# A two-helix minibinder on a Cenarchaeum AAA family ATPase

The surface this binder covers combines a glycine-rich loop, a helical face of mixed hydrophobic and charged side chains, and a neighbouring loop bearing an arginine. It belongs to an AAA family ATPase from an unclassified Cenarchaeum, and the sequence may represent a single domain.

Target: MSKKLIVCLVGMPGAGKSTIASGLATLGHDIINMGDAIRAEAGRRRVKPTSKNLGIIMMEMRSQYGPGAVAYLIKPQVMRARSDVIIVDGVRSTDEIKVLRECGVVRVLAIHASQDKRFVFLKKRRRSDDPENLQMLQDRDRREMGVGISDPIALADESISNNSLNKDALISAAAETIQRWK

Starting binder: DDDDDDDLDEEFFEELSLDMADFIFNYIAKNGGINKEELKALIAQFEKFMDDYEEEYRRRRRRRRRR

The predicted pose of the binder on its target:
């Protein structure tokens, strides 16, 4: 059995993952988007695939099947892919990385952007106005640390800084990194 | 002719939603479990958060476009 190289793109919202994924797809790489797998699950559940509903579906999947649920969902697609290199966009947890290691060699590529883009997520200090229900969301000050969102970034094998105005360079850096990992 | 703001908004909010859902789930796992009613309540809070965030984000984008 030939080992696949599985490249996980990780990074905060707005970091440039979609730019890299689109560019790598144009260069001929196989791309699997974790959000697409969740969108397919929404279809199976007859739920409209709005941004909110995809988040709800993911929470329900992980509650029901465990923290690696979305990665388990894409494993057949990874195993069936013809290419020796598979790009997985939208990996968000170390548990998903653990599942993907069952399919081959995993390398994590982190994409970092300026604080301003990342700040859109962390700057929003929305609280629940219903304090008796959810202590968990009242810990949102810890959300500024991005604990759950940043865990896979800490495991990155390589990092690329997105200085924005240079899309071609960003894509080329990712492609060169992937080539070194083959 | 393409409106990058609209495209960015859709991809951005999908990523935000999935990142927030990941955060909530990881927090729940640390609590050692969550019953069905607690999950339902968290989902309601998550929906409100996303609605308010989307409204605030679009308001900020309108101010920038006047520039």

All structures and binding effects here are computed, not measured. Each round alters the best design so far, called the reference, and is compared with it. Replacements are always in the binder and come in pairs, so neither can be judged alone.

## Along the first helix

Round 1 makes p.Leu16Ile and p.Ser17Glu. Leu16 grazes the target's Pro13, while Ser17 hydrogen-bonds to the backbone of target Ser51 and Gly55. The variant is predicted to bind far more weakly, and no reliable pose emerges. A long, charged glutamate probably cannot fit where serine lies so close to the backbone.

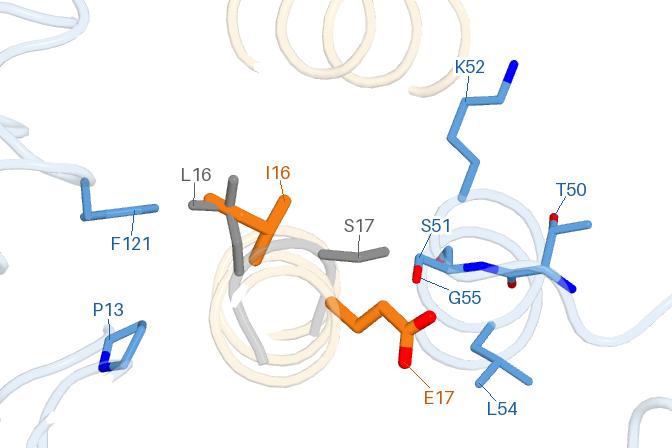
The p.Ser17Glu and p.Leu16Ile variant is overlaid on the earlier pose near Pro13, Ser51 and Gly55, with old side chains gray, new ones orange and target residues blue. Throughout, dashed lines are the polar contacts of just the one model drawn; the description keeps to bonds found in a majority of the models.

Round 2 brings p.Phe23Ala and p.Tyr27Arg. Phe23 has no consistent partner, and Tyr27 rests on the target's Met136. The pair ranks better and becomes the reference. The binder shifts, setting Ala23 against target Val147 and Arg27 loosely beside Glu144 and Met145. Shedding an unused ring may let the helix settle closer.

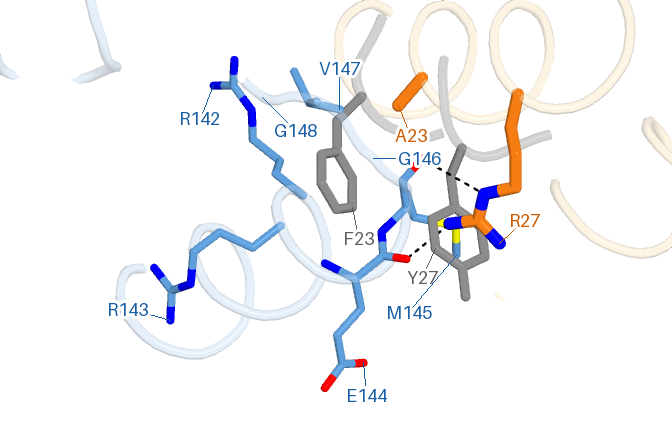
Replacements p.Phe23Ala and p.Tyr27Arg appear with target Glu144, Met145 and Val147.

## The face around Lys52 and Gly55

In round 3, p.Glu11Lys alters a residue that skims target Ser18, and p.Glu47Leu one that lies on target Lys52 and Ile56. Predicted affinity is essentially unchanged, and the reference stays. Lys11 finds no lasting partner, while Leu47 keeps the old packing. The binder's Glu54 pairs with Lys52, perhaps compensating for the missing charge.

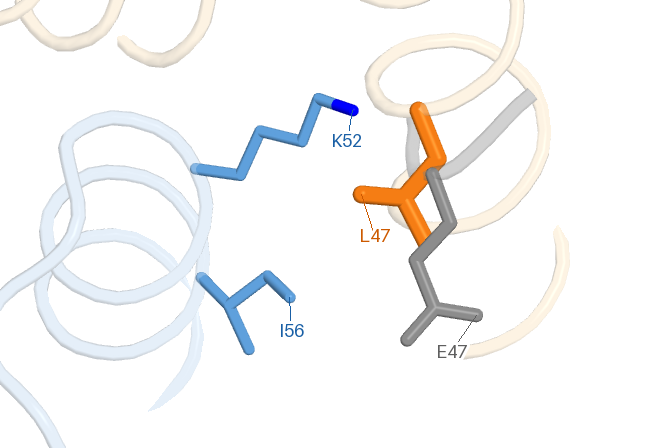
Replacement p.Glu47Leu is shown against target Lys52 and Ile56.

Round 4 combines p.Ala21Tyr and p.Phe46Ile. Both original residues cover target Gly55 and Met59, with Phe46 also reaching Lys52 and Ile56. This design ranks far worse, and its placement is uncertain. Tyrosine plausibly crowds the shallow space over the glycine, while isoleucine would cover less than phenylalanine does.

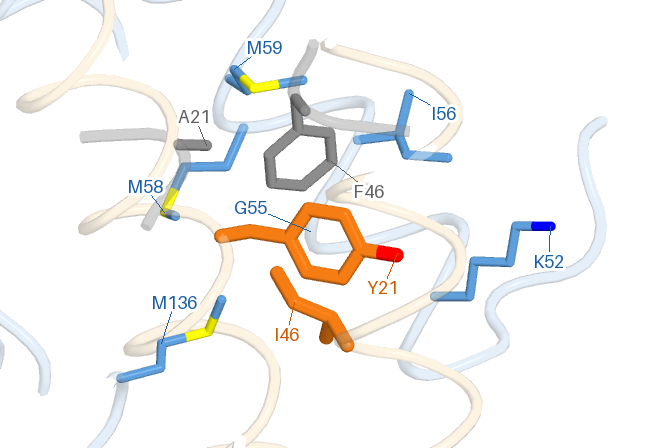
Replacements p.Ala21Tyr and p.Phe46Ile are drawn near target Lys52, Gly55, Ile56 and Met59.

## The glycine-rich loop and the Leu54 pocket

Round 5 introduces p.Phe13Leu and p.Glu15Arg. Phe13 brushes target Ser51, and Glu15 lies on target Pro13 while forming a salt bridge with Lys17. The modelled interface deteriorates, so the pair is dropped. Leu13 remains marginal. Arg15 keeps Pro13 but loses the bridge and approaches the target's Arg142, suggesting repulsion between positive charges.

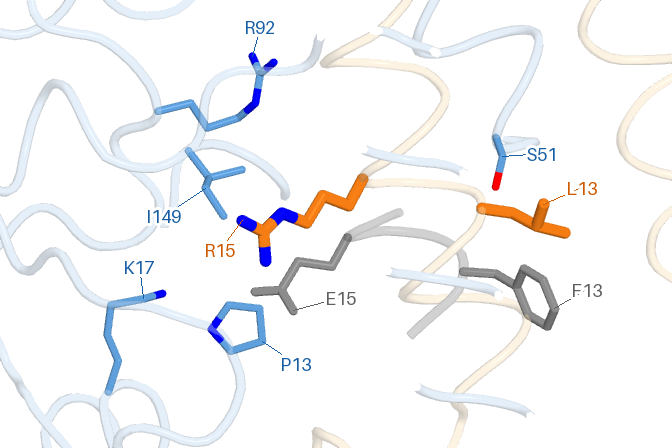
Replacements p.Glu15Arg and p.Phe13Leu are seen with target Pro13, Lys17 and Ser51.

Round 6 tests p.Leu18Phe and p.Tyr53Leu. Leu18 nestles among target Ile38, Leu54, Met58 and Arg92. Tyr53 contacts target Leu137 and Gln138 and hydrogen-bonds to the latter's backbone. The result is inferior by the score and is set aside. Phe18 keeps its neighbours and adds Gly35, but Leu53 only grazes Phe121. The lost hydrogen bond or a crowded pocket could be responsible.

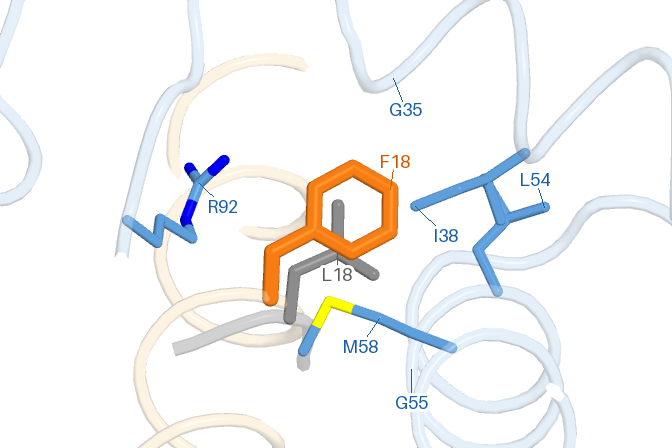
Replacement p.Leu18Phe sits among target Gly35, Ile38, Leu54, Met58 and Arg92.

## The flanks near Met145 and Ile56

Round 7 pairs p.Arg27Lys, at a light contact with target Glu144 and Met145, with p.Glu47Phe, over target Lys52 and Ile56. Predicted affinity is much lower, and the reference stands. Lys27 stays near Met145, and Phe47 keeps the same partners. The binder's Glu14 loses its backbone hydrogen bond to Ser51, but that also happens in round 3, so the contacts leave the drop unexplained.

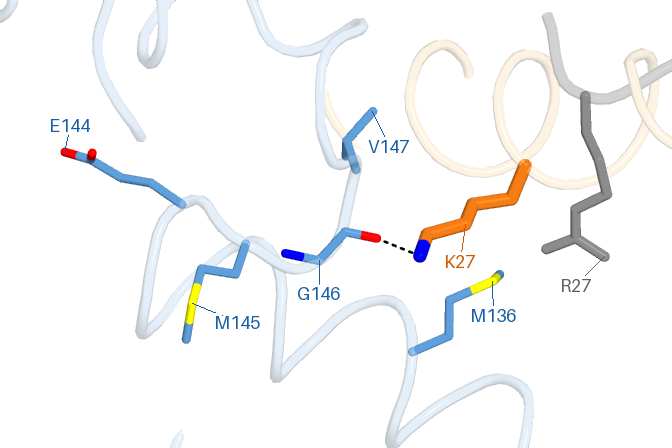
Replacement p.Arg27Lys is shown beside target Glu144 and Met145.

The replacements of round 8 are p.Met20Glu and p.Leu39Met. Met20 leans on target Asp141 and Met145, and Leu39 on target Met59 and Ser63. The variant ranks far worse and has no dependable pose. Putting a carboxylate beside Asp141 is a plausible cause.

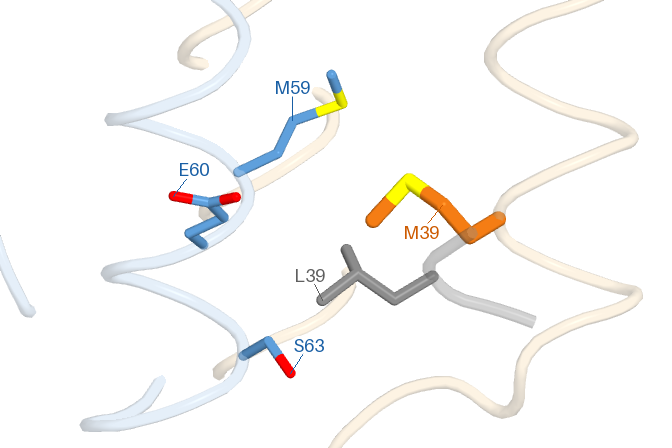
The p.Leu39Met variant is overlaid on the earlier pose by target Met59, Glu60 and Ser63.

Round 9 applies p.Phe13Tyr at the slight contact with target Ser51, and p.Ile43His where the second helix meets target Ile56. Binding is predicted to be much weaker, and neither is kept. Tyr13 presses on Ser51, and His43 reaches Ile56 and Glu60. The shift may be what costs, since the binder's Glu14 and Ser17 lose hydrogen bonds to Ser51 and Gly55, and Leu18 leaves Ile38.

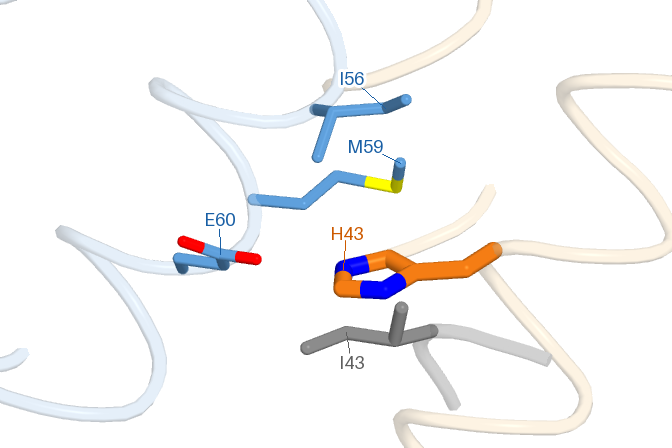
Replacement p.Ile43His appears with target Ile56, Met59 and Glu60.

## The basic side chains

In round 10, p.Glu15Gln and p.Asp51Trp remove acids that form salt bridges with target Lys17 and Lys52, respectively. The design is far inferior by the score and is discarded. Gln15 merely brushes Arg92, and Trp51 has no stable contact. Neither neutral side chain can balance a lysine's charge, which likely accounts for the decline.

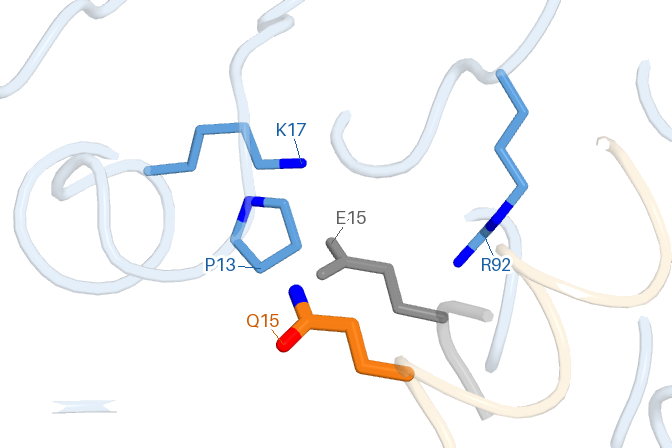
Replacement p.Glu15Gln is drawn with target Pro13, Lys17 and Arg92.

Round 11 makes p.Asp22Ser and p.Arg60Met. Asp22 lies against target Arg62 and Arg92, forming a salt bridge with the former, while Arg60 skims target Asp130 and Asn133. The modelled interface improves, and this becomes the reference. Ser22 hydrogen-bonds to Arg62 and the backbone of Arg92, Met60 meets Val120, and the binder's Phe12 settles on Pro13. A compact hydroxyl and added hydrophobic contact may together outweigh the lost bridge.

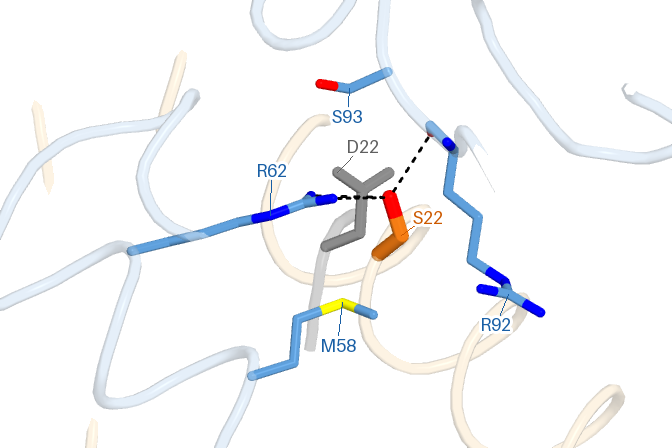
Replacement p.Asp22Ser is shown near target Met58, Arg62, Arg92 and Ser93.

## The surface by Met59 and Arg62

Round 12 installs p.Ala21Trp and p.Ser22Trp. Ala21 sits on target Gly55 and Met59, and Ser22 bonds to target Arg62 and Arg92. The pair is predicted to bind far more weakly, with no trustworthy pose. As with tyrosine at position 21, the rings probably hold the helix off the surface.

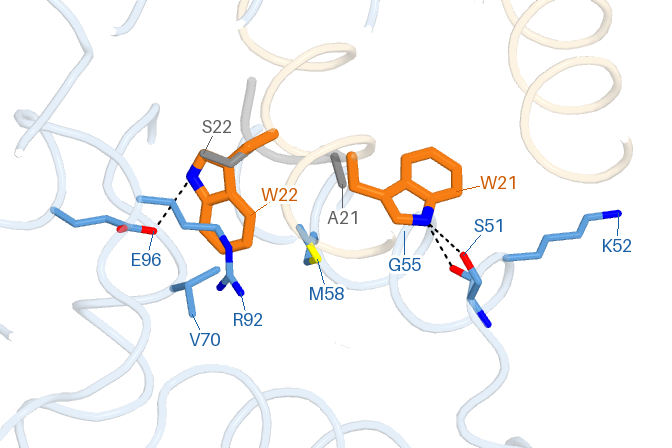
Replacements p.Ser22Trp and p.Ala21Trp are seen near target Gly55, Met58 and Arg92.

Round 13 combines p.Phe25Met, on target Met59, Arg62 and Ser63, with p.Ala29Tyr, at a position lacking a regular partner. The variant ranks about level, so the reference is retained. Met25 preserves the packing. Tyr29 hydrogen-bonds to the backbone of Arg62 and lies along that residue, Gly66 and Pro67. These additions may be too peripheral to matter, or may offset the loss of the ring at 25.

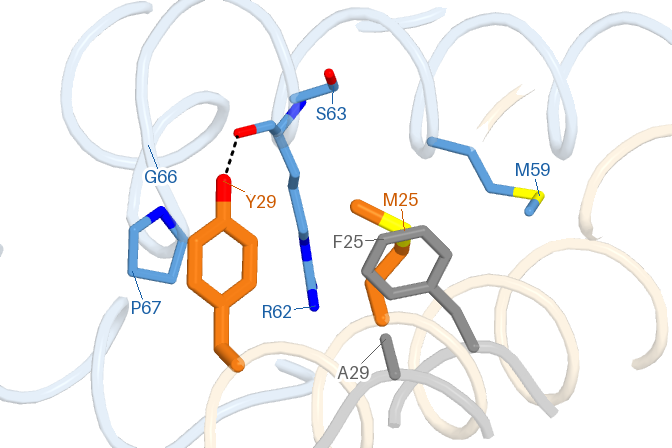
Replacements p.Phe25Met and p.Ala29Tyr appear with target Met59, Arg62, Ser63 and Pro67.

## The sites around Arg92 and Ser63

Round 14 brings p.Leu18Trp, in the pocket of target Ile38, Leu54, Met58 and Arg92, and p.Ile34Leu, in the binder loop that grazes target Ser63. Predicted affinity is far lower, and the pair is dropped. Leu34 behaves as before, but Trp18 trades Ile38 and Met58 for Gly35 and Arg39. Together with round 6, this suggests that leucine fits better than a ring.

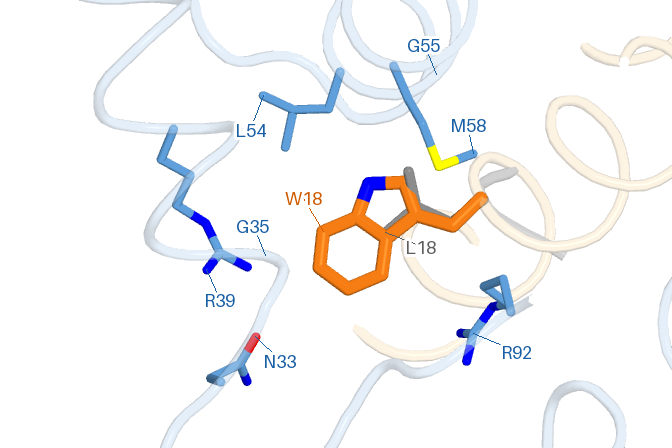
Replacement p.Leu18Trp is shown among target Gly35, Arg39, Leu54 and Arg92.

Round 15 tests p.Glu15Trp and p.Leu39Ala. Glu15 engages target Pro13, the Gly14 backbone and Lys17, while Leu39 rests on target Ser63. The design ranks worse and is not adopted. Trp15 covers Met12 and Pro13, and Ala39 loses contact. The binder's Glu11 also parts from Ser18, and Asp19 from Arg92. Packing apparently cannot replace this polar network.

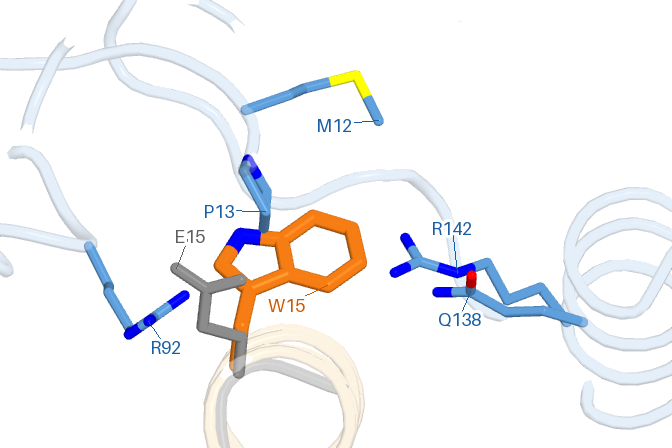
Replacement p.Glu15Trp is drawn with target Met12, Pro13 and Arg92, the old binder overlaid on the new pose.

## The interface as a whole

The best design is that of round 11, carrying p.Phe23Ala, p.Tyr27Arg, p.Asp22Ser and p.Arg60Met. It ranks far better than the start, and its interface is predicted with confidence.

Final binder: DDDDDDDLDEEFFEELSLDMASAIFNRIAKNGGINKEELKALIAQFEKFMDDYEEEYRRMRRRRRRR

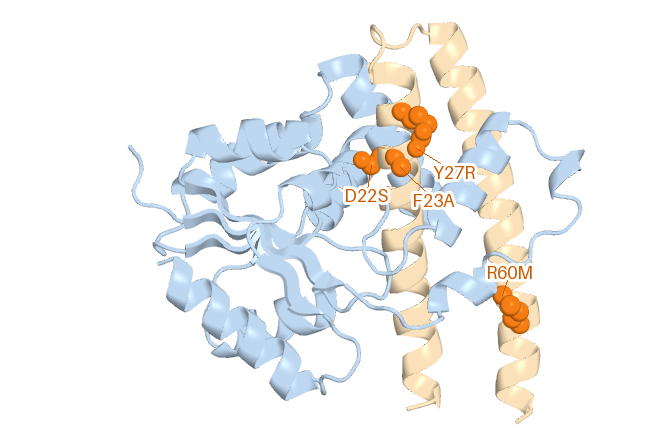
The final complex shows the target in pale blue and the binder in pale orange, with side chains that differ from the start as orange spheres.

The predictions favor a first helix that lies close to the target, with small residues at binder positions 17, 21, 22 and 23 and leucine in the pocket at 18. The binder's acids Glu14, Glu15, Asp19 and Asp51 meet target Arg39, Lys17, Arg92 and Lys52, respectively. Hydrophobic residues at binder positions 25, 39, 43 and 46 cover the target helix from Lys52 to Ser63, while Tyr53, Tyr57 and Met60 reach target Phe121 and Val120.

Binder positions 11, 25 and 29 appear to allow some variation. With the caution that every replacement had a partner, the predictions argue against rings at 18, 21 or 22, glutamate at 17 or 20, and giving up the acid at 15.